The target is a putative zinc ribbon domain-containing protein from Flavobacterium: MENKILCQSCGMPLDTEAVKGTEKNGLKNNEYCKYCYENGAFKDSNMNLDEMRNNVKNQMKKLELHENAIQKAVNILPMLKRWKS

The starting binder is a nanobody of 121 residues: QVQLVESGGGVVQPGRSLRLSCAASGFTYSSFMSGWYRQAPGKQRELVASITDYVDYIYYADSVKGRFTISRDNSKNTMYLQMNSLKPEDTAVYYCAKRFLDDGGEPFHVWGQGTQVTVSS

Co-folded model of the target and the binder:
Amino acid sequence: MENKILCQSCGMPLDTEAVKGTEKNGLKNNEYCKYCYENGAFKDSNMNLDEMRNNVKNQMKKLELHENAIQKAVNILPMLKRWKS
Amino acid sequence: QVQLVESGGGVVQPGRSLRLSCAASGFTYSSFMSGWYRQAPGKQRELVASITDYVDYIYYADSVKGRFTISRDNSKNTMYLQMNSLKPEDTAVYYCAKRFLDDGGEPFHVWGQGTQVTVSS
Repeated sequence: MENKILCQSCGMPLDTEAVKGTEKNGLKNNEYCKYCYENGAFKDSNMNLDEMRNNVKNQMKKLELHENAIQKAVNILPMLKRWKS
Repeated sequence: QVQLVESGGGVVQPGRSLRLSCAASGFTYSSFMSGWYRQAPGKQRELVASITDYVDYIYYADSVKGRFTISRDNSKNTMYLQMNSLKPEDTAVYYCAKRFLDDGGEPFHVWGQGTQVTVSS
């Protein structure tokens, strides 16, 4: 088992069509989730990596995930396509 | 909608083993965490073990470390809890749960109905 397809912005699993973001023409985007990317653009286009770390941390706390799981999720963010330099 | 059904509970003597199963159906959302909780009479429900799927993290409560093992078989959409070396204090109703985000990005839980585990000395 592994859900290895992740949103390249926030690290969210992209395991259903419903969670995928959209291009301007309405087609599903296979790299970014709907919470990050809609109508061909990032919803948070001015966000930096540190701000995304905080957003992921806060959302995972709302999901009541263990602190160690949260740290692992935050640590993968620099390796995602959106944040790689 | 997602539905969870637990099975495998029962009455056993201390030191024995049980294996709980949690069958899931109706997946329409991404699952972030799958876990086993338990609630003994008069006590608060507590997290026993969990898998946080997309970061490959497994958690166990200190009271069950080394005795319980959480696992899953994705081909059967089933999660398991192997409970070895059972003690009277493990007596509880055991629930499986999964955590999801709805269309608006708000978290929600889906719970099974529970299966009773009784360890009597």

The site has two neighbouring parts. One is made of target loops carrying Met12, Pro13, Asp15, Lys34 and Tyr35. The other runs from a helix bearing Leu63, through a loop with Glu64, Leu65 and His66, into a helix bearing Asn68, Ala69, Lys72 and Ala73. All three binding loops of the nanobody (CDR1, CDR2 and CDR3) reach this surface. Numbering is sequential along each chain and follows no antibody scheme.

All structures and outcomes here are computed predictions, untested by experiment. Each step changes the working design, meaning the best binder so far.

## Step 1: Positions 55 and 104

When Val55Thr and Gly104Lys are introduced into the starting binder, predicted binding weakens. In CDR2, Val55 rests against target Ala69, Lys72 and Ala73, while Gly104 in CDR3 only grazes target Tyr35. A hydroxyl may suit the alanine-rich helix face poorly, but the variant cannot be placed reliably, and either change could be responsible.

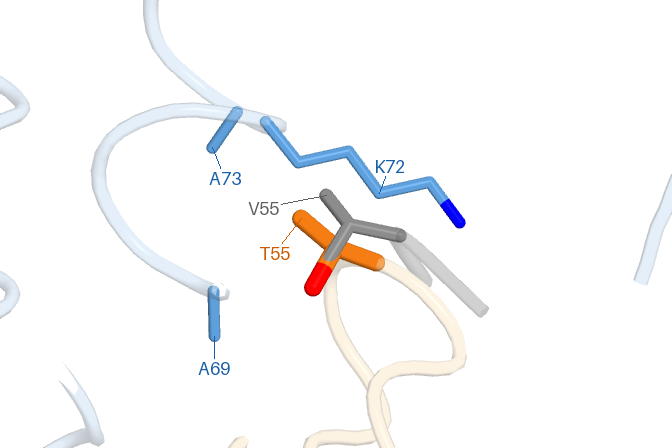
Val55Thr, with the old side chain in gray, the new one in orange, and target Ala69, Lys72 and Ala73 in blue. Only one of the repeated predictions is pictured each time, with dashes for its possible hydrogen bonds; some don't hold up in repeat predictions, and the text doesn't count them.

## Step 2: Positions 29, 32, 33 and 99

Together, Tyr29Asp, Phe32Leu, Met33Gly and Arg99Lys seem to enhance predicted affinity. In CDR1, Leu32 keeps the packing against target Met12 and Leu63, Gly33 gives up most contact with target Leu65, and Asp29 has no steady partner. In CDR3, Lys99 loses arginine's salt bridge to target Glu64 but still hydrogen-bonds to the backbone of Leu63 and Glu64.

Binder Thr52 now reaches target Leu65, and binder Tyr54 reaches target Cys10 and Met12, so smaller side chains may let CDR2 settle closer. All four changes are carried forward.

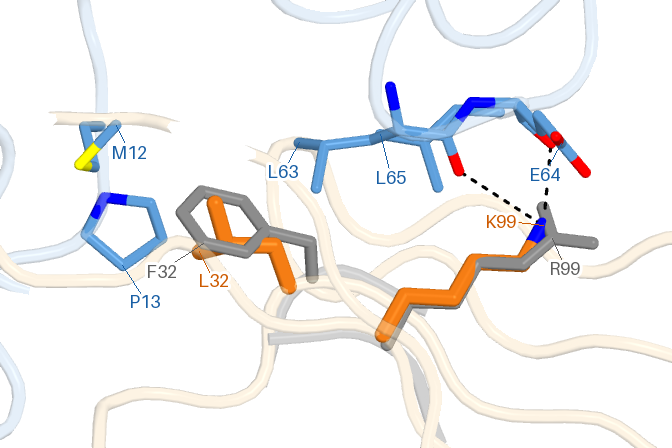
Phe32Leu and Arg99Lys beside target Met12, Pro13, Leu63, Glu64 and Leu65.

## Step 3: Positions 54, 57, 59 and 103

Here Tyr54Phe, Tyr57His, Tyr59Asp and Asp103Ala are evaluated, and the result is a looser predicted binder than the working design. Phe54 lacks tyrosine's hydrogen bond to the target Cys10 backbone, and Ala103 cannot keep the salt bridge to target Lys34. His57 hydrogen-bonds to target Lys72 instead of Asn68, and Asp59 bonds to target His66. These new bonds apparently do not repay the losses.

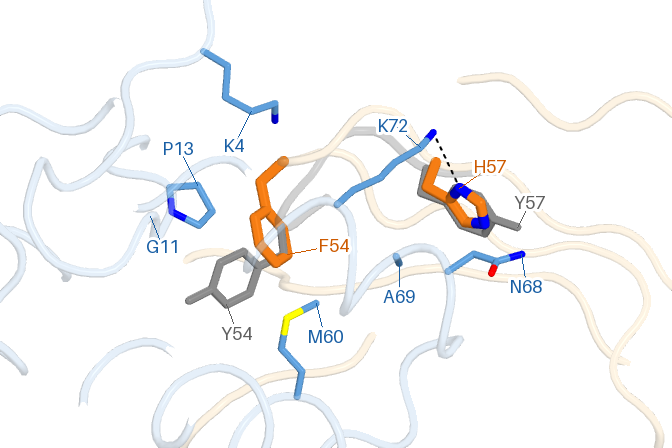
Tyr54Phe and Tyr57His near target Pro13, Met60, Asn68 and Lys72.

## Step 4: Positions 52, 53 and 59

As a result of Thr52Leu, Asp53Arg and Tyr59Lys, much predicted affinity is lost. Beforehand, Thr52 lies against target Leu65 and Ala69, Asp53 has a backbone hydrogen bond with target Lys4, and Tyr59 leans on target His66. No dependable arrangement emerges for the variant. Crowding at position 52 is a plausible cause, as is added positive charge near the target's lysine.

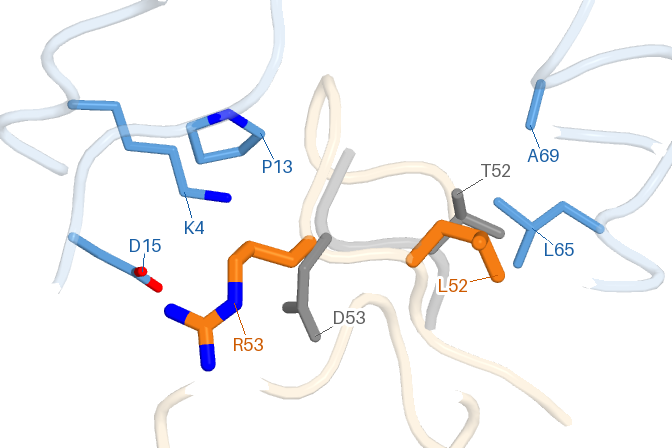
Asp53Arg and Thr52Leu, laid onto the earlier design's pose, near target Lys4, Leu65 and Ala69.

## Step 5: Positions 54 and 101

With Tyr54Phe and Leu101Phe, the modelled complex seems about as tightly bound as before. Phe54 loses the bond to target Cys10 and sits against Pro13 and Met60. In CDR3, Phe101 keeps target Leu63 and trades Tyr35 for Met12 and Gln59. Both changes may be neutral, or their effects may cancel. Neither is kept.

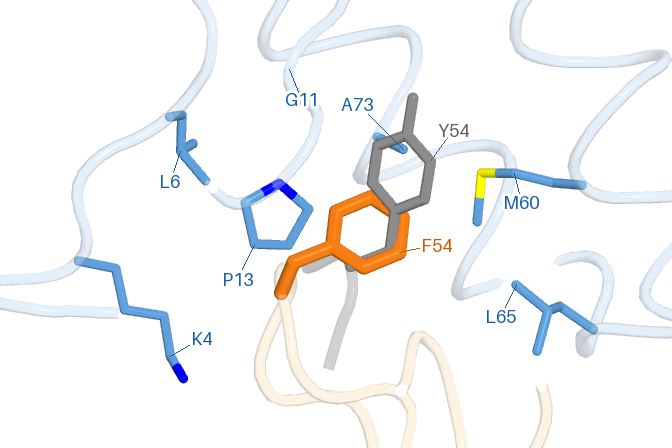
Tyr54Phe among target Leu6, Gly11, Pro13, Met60 and Ala73.

## Step 6: Positions 52 and 54

When Thr52Phe and Tyr54Thr enter the working design, predicted binding is greatly weakened. The pair puts a ring where threonine fits against target Leu65 and Ala69, and removes the ring that contacts target Gly11, Met12, Met60 and Ala73. This could overfill one spot and empty the other, although the variant's placement is too uncertain to tell.

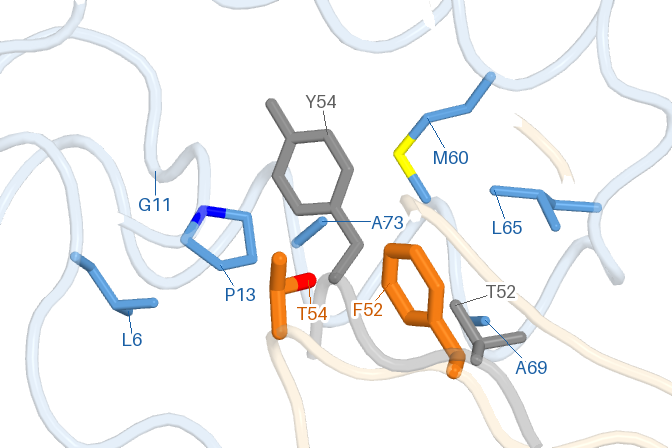
Tyr54Thr and Thr52Phe near target Gly11, Met60, Leu65 and Ala69.

## Step 7: Positions 32 and 54

Leu32Phe with Tyr54Asp seems to diminish predicted affinity sharply. Phe32 retains target Met12 and Leu63, but Asp54 loses the tyrosine's packing and merely brushes target Lys4. Binder Thr52 also comes away from target Leu65 and Ala69. The likelier culprit is the short, charged aspartate, a poor match for a largely nonpolar patch.

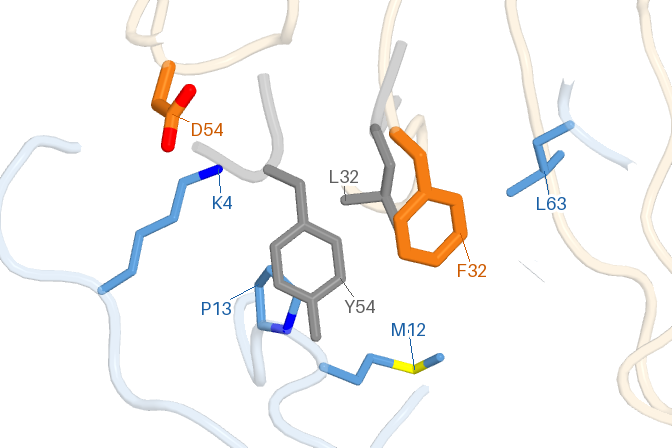
Tyr54Asp and Leu32Phe, with the old binder laid onto the new pose, near target Lys4, Met12, Pro13 and Leu63.

## Step 8: Positions 59 and 101

The changes under test are Tyr59Gln and Leu101Trp, and the variant is predicted to bind more loosely. Gln59 still meets target His66, while Trp101 leaves target Tyr35 and Leu63 for Met12 and Gln59. Tryptophan may be too large for leucine's place, and glutamine may cover the histidine less well than a ring does.

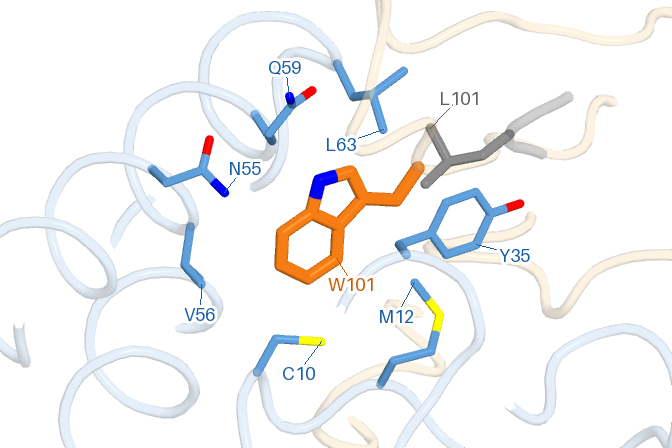
Leu101Trp among target Met12, Tyr35, Gln59 and Leu63.

## Step 9: Positions 32, 52 and 102

Leu32Phe, Thr52Ile and Asp102Gly result in a large loss of computed affinity. Yet Phe32 keeps target Met12 and Leu63 and adds Pro13, Ile52 keeps target Leu65 and Ala69, and Gly102 keeps the backbone bond to target Tyr35. Binder Asp53 does lose its backbone bond with target Lys4, but the contacts hardly explain so large a drop.

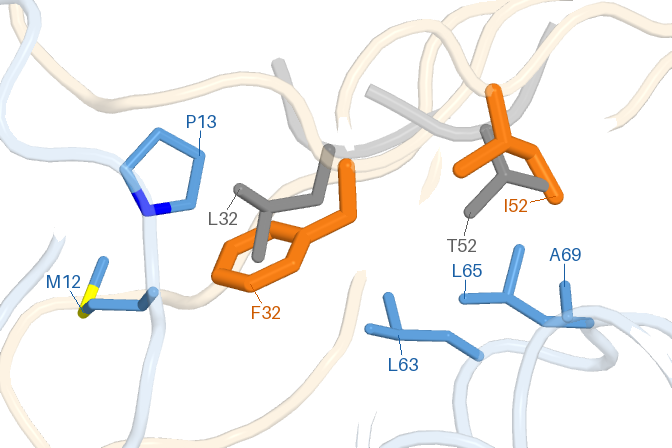
Leu32Phe and Thr52Ile beside target Met12, Pro13, Leu63, Leu65 and Ala69.

## Step 10: Positions 52 and 54

With Thr52Val and Tyr54Phe, the modelled complex seems more tightly bound. Val52, a nonpolar match for threonine's shape, keeps target Ala69 and releases Leu65. Phe54 exchanges the tyrosine's contacts for target Pro13. Elsewhere, binder Leu32 also gains Pro13, and binder Tyr57 adds a hydrogen bond to target His66 and packing against Lys72, though CDR2 loses backbone bonds to that lysine.

Since Tyr54Phe brings no gain in its earlier combinations, valine or the pairing may be what helps. Both changes join the working design.

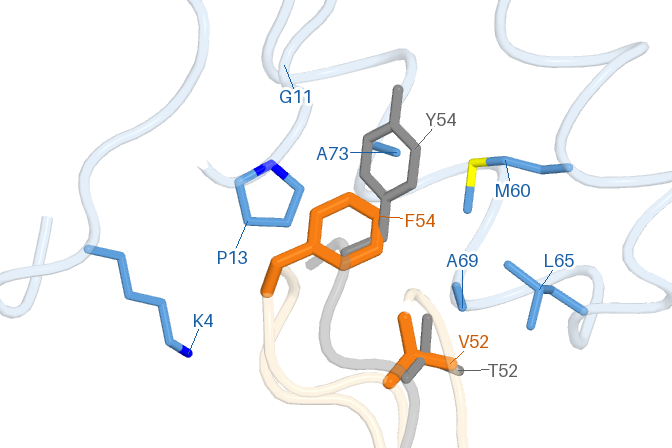
Tyr54Phe and Thr52Val near target Pro13, Met60, Leu65 and Ala69.

## Step 11: Positions 31, 102 and 104

When Ser31Ile, Asp102Gly and Gly104Tyr are introduced, predicted binding improves. Residue 31 has no steady target contact before or after. Gly102 preserves the backbone bond to target Tyr35, which needs no side chain, and Tyr104 only skims that same residue. Binder His109 newly meets target Glu64, but the contacts leave the gain largely unexplained. All three changes are kept.

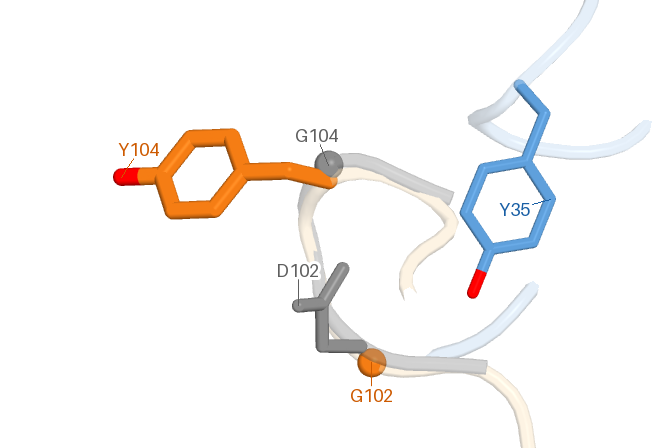
Asp102Gly and Gly104Tyr beside target Tyr35.

## Step 12: Positions 32, 56 and 59

Leu32Trp, Asp56Glu and Tyr59Leu seem to reduce predicted affinity greatly. Trp32 trades target Pro13 for Met60, and Leu59 stays on target His66. Glu56 loses aspartate's salt bridge to target Lys4 despite having the same charge. Binder Thr28 and Ser30 lose their hydrogen bonds to target Thr16, Pro13 and Asp15, suggesting that the bulky tryptophan displaces CDR1.

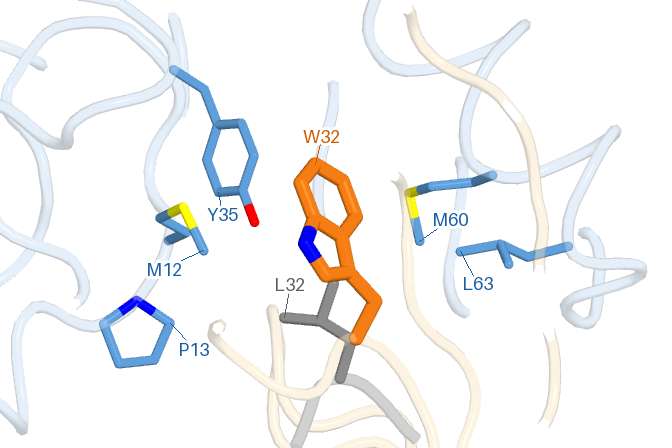
Leu32Trp among target Met12, Pro13, Met60 and Leu63.

## Step 13: Positions 56 and 100

This step evaluates Asp56Trp and Phe100Met, and the resulting binder is expected to be looser. Trp56 replaces the salt bridge to target Lys4 with packing against Met1, Glu2 and Asn3, a chain end that may offer little firm support. Residue 100 remains at the fringe of target Leu63, but its neighbours suffer: binder Lys99 loses its bond to target Glu64, and binder Leu101 leaves Leu63.

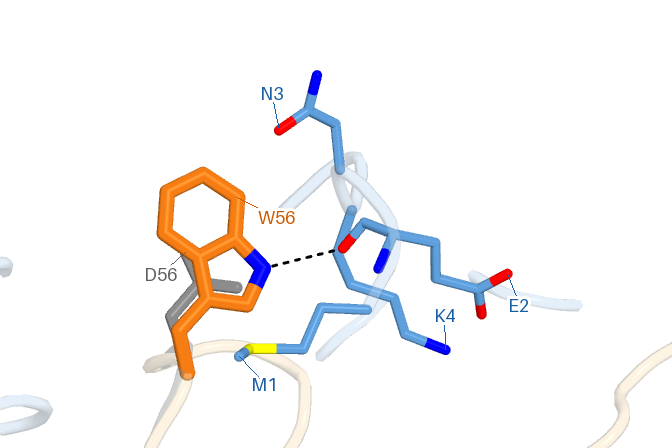
Asp56Trp beside target Met1, Glu2, Asn3 and Lys4.

## Step 14: Positions 57, 102 and 107

As a result of Tyr57Phe, Gly102Tyr and Pro107Trp, predicted affinity falls steeply. Phe57 packs as tyrosine does but, lacking the hydroxyl, loses the hydrogen bonds to target His66 and Asn68. Tyr102 keeps the backbone bond to target Tyr35. Trp107 spreads over target Met12, Gln59, Met60 and Leu63, while binder Leu32 loses Leu63. Both the missing hydroxyl and competition for space may contribute.

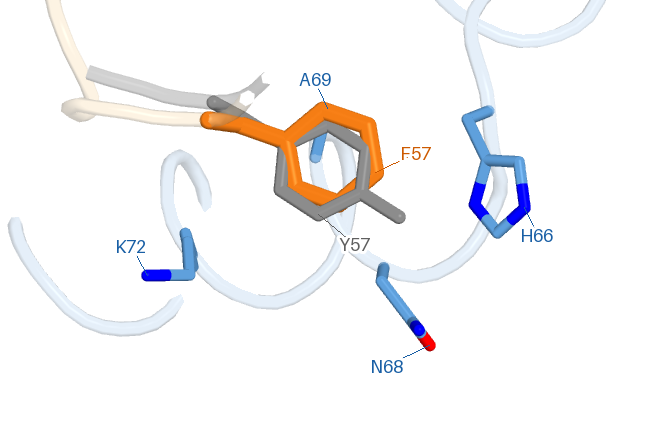
Tyr57Phe against target His66, Asn68, Ala69 and Lys72.

## Step 15: Positions 32, 52, 55 and 101

With Leu32Tyr, Val52His, Val55Lys and Leu101Phe, the computed complex seems far more loosely bound. In the working design, both leucines touch target Met12 and Leu63, and both valines touch target Ala69. Larger and mostly more polar replacements probably fit these hydrophobic surfaces badly, but there is no trustworthy pose to confirm it.

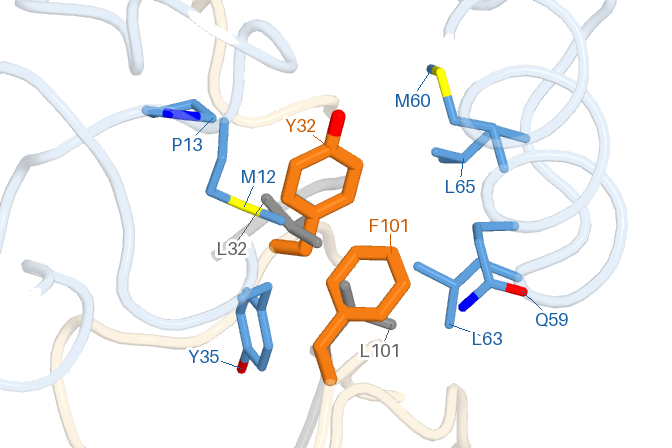
Leu32Tyr and Leu101Phe near target Met12, Pro13, Tyr35 and Leu63.

## Step 16: Positions 32, 33 and 108

Introducing Leu32Asp, Gly33Tyr and Phe108Trp severely weakens predicted binding. Asp32 gives up target Met12 and Pro13 and scarcely reaches Leu63. Tyr33 presses on target Leu65, and Trp108 finds no steady partner. The binder shifts, and its Thr28 and Ser30 lose their hydrogen bonds to the target. A charge facing nonpolar surface, with new bulk next door, plausibly unseats CDR1.

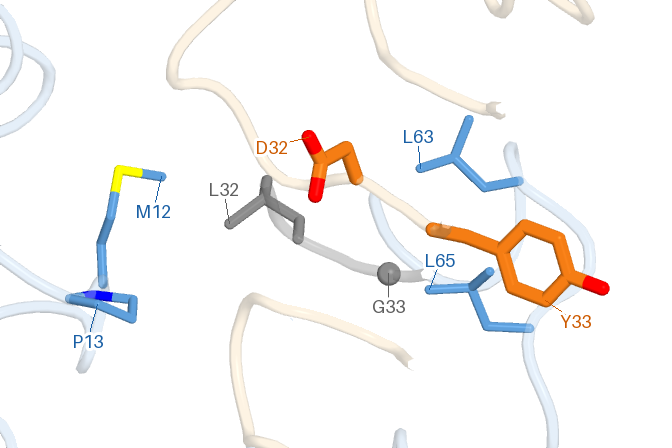
Leu32Asp and Gly33Tyr beside target Met12, Pro13, Leu63 and Leu65.

## Step 17: Positions 53, 54 and 102

Asp53Ile, Phe54Tyr and Gly102Asp appear to cut modelled affinity heavily. Ile53 gains a backbone bond with target Lys4, Tyr54 trades target Leu6 for Gly11 and Ala73, and Asp102 still bonds to target Tyr35. The cost may lie elsewhere, since binder Thr28, Ser30 and Leu101 lose their respective contacts with target Thr16, Asp15 and Leu63.

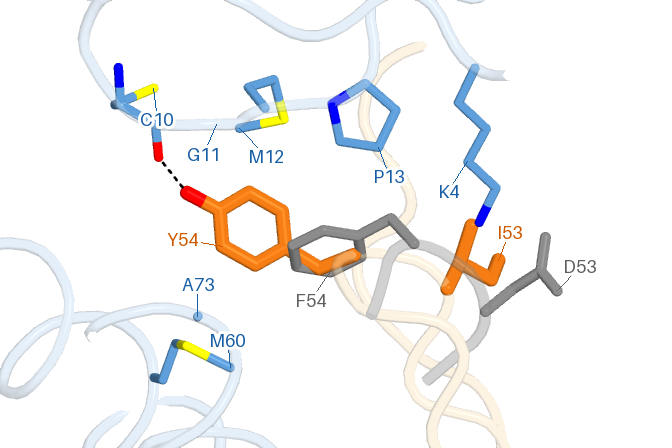
Phe54Tyr and Asp53Ile near target Lys4, Gly11, Pro13 and Ala73.

## Step 18: Positions 59, 101 and 108

Under evaluation are Tyr59Thr, Leu101Thr and Phe108Trp, which give a looser predicted binder. Thr59 stays against target His66, and residue 108 remains marginal. Thr101 keeps target Tyr35 and hydrogen-bonds to Gln59 but abandons Met12 and Leu63. The new polar bond may be a poor exchange for that hydrophobic packing.

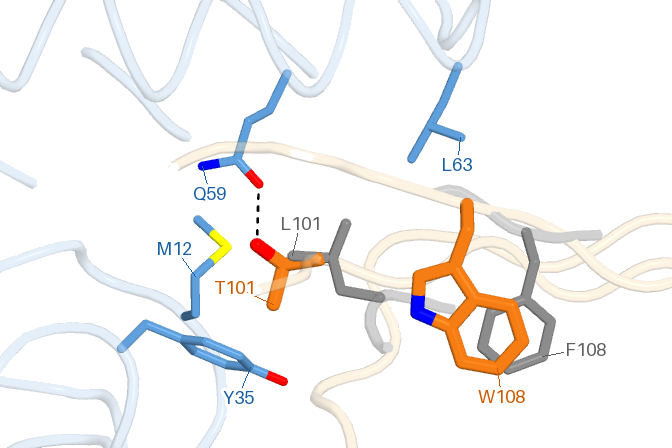
Leu101Thr and Phe108Trp near target Met12, Tyr35, Gln59 and Leu63.

## What the target asks of a binder

The best design overall comes from step 11: QVQLVESGGGVVQPGRSLRLSCAASGFTDSILGSGWYRQAPGKQRELVASIVDFVDYIYYADSVKGRFTISRDNSKNTMYLQMNSLKPEDTAVYYCAKKFLGDYGEPFHVWGQGTQVTVSS

It carries Tyr29Asp, Ser31Ile, Phe32Leu, Met33Gly, Thr52Val, Tyr54Phe, Arg99Lys, Asp102Gly and Gly104Tyr, and is predicted to bind far better than the start, with a confidently modelled interface.

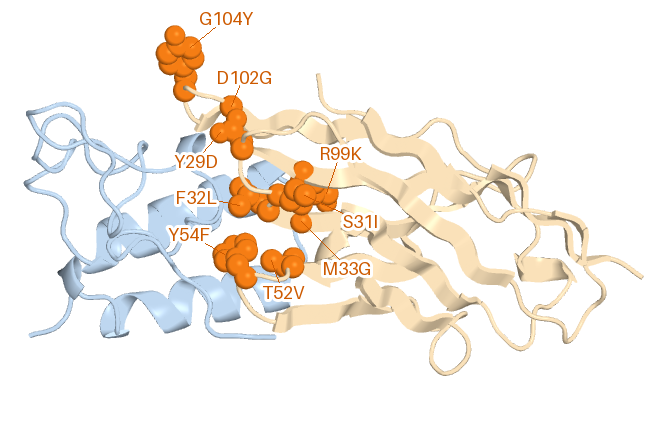
The final complex, with the target in pale blue, the binder in pale orange, and side chains that differ from the start as orange spheres.

Because every step combines changes, preferences at single positions are inferences. The predictions favor moderately sized hydrophobic side chains at the core: binder Leu32 and Leu101 against target Met12 and Leu63, Pro107 beside target Lys62 and Leu63, and Val52 and Val55 on the target helix around Ala69. They favor rings at binder positions 54, 57 and 59, with phenylalanine on target Leu6 and Pro13, a tyrosine bonding to His66 and Asn68, and another tyrosine covering His66.

Around this core, the favored design keeps its polar anchors. Binder Thr28 and Ser30 hydrogen-bond to the target loop from Pro13 to Thr16, Lys99 to the target backbone at Leu63 and Glu64, and the CDR3 backbone to target Tyr35 and Gln59. Binder Asp29 and Asp103 pair with target Lys34, and binder Asp56 with target Lys4.

The predictions disfavor combinations that put anything larger than valine or threonine at binder position 52, a ring or a charge at 32, or a small polar residue at 54 or 101, as well as those that strip away the polar anchors.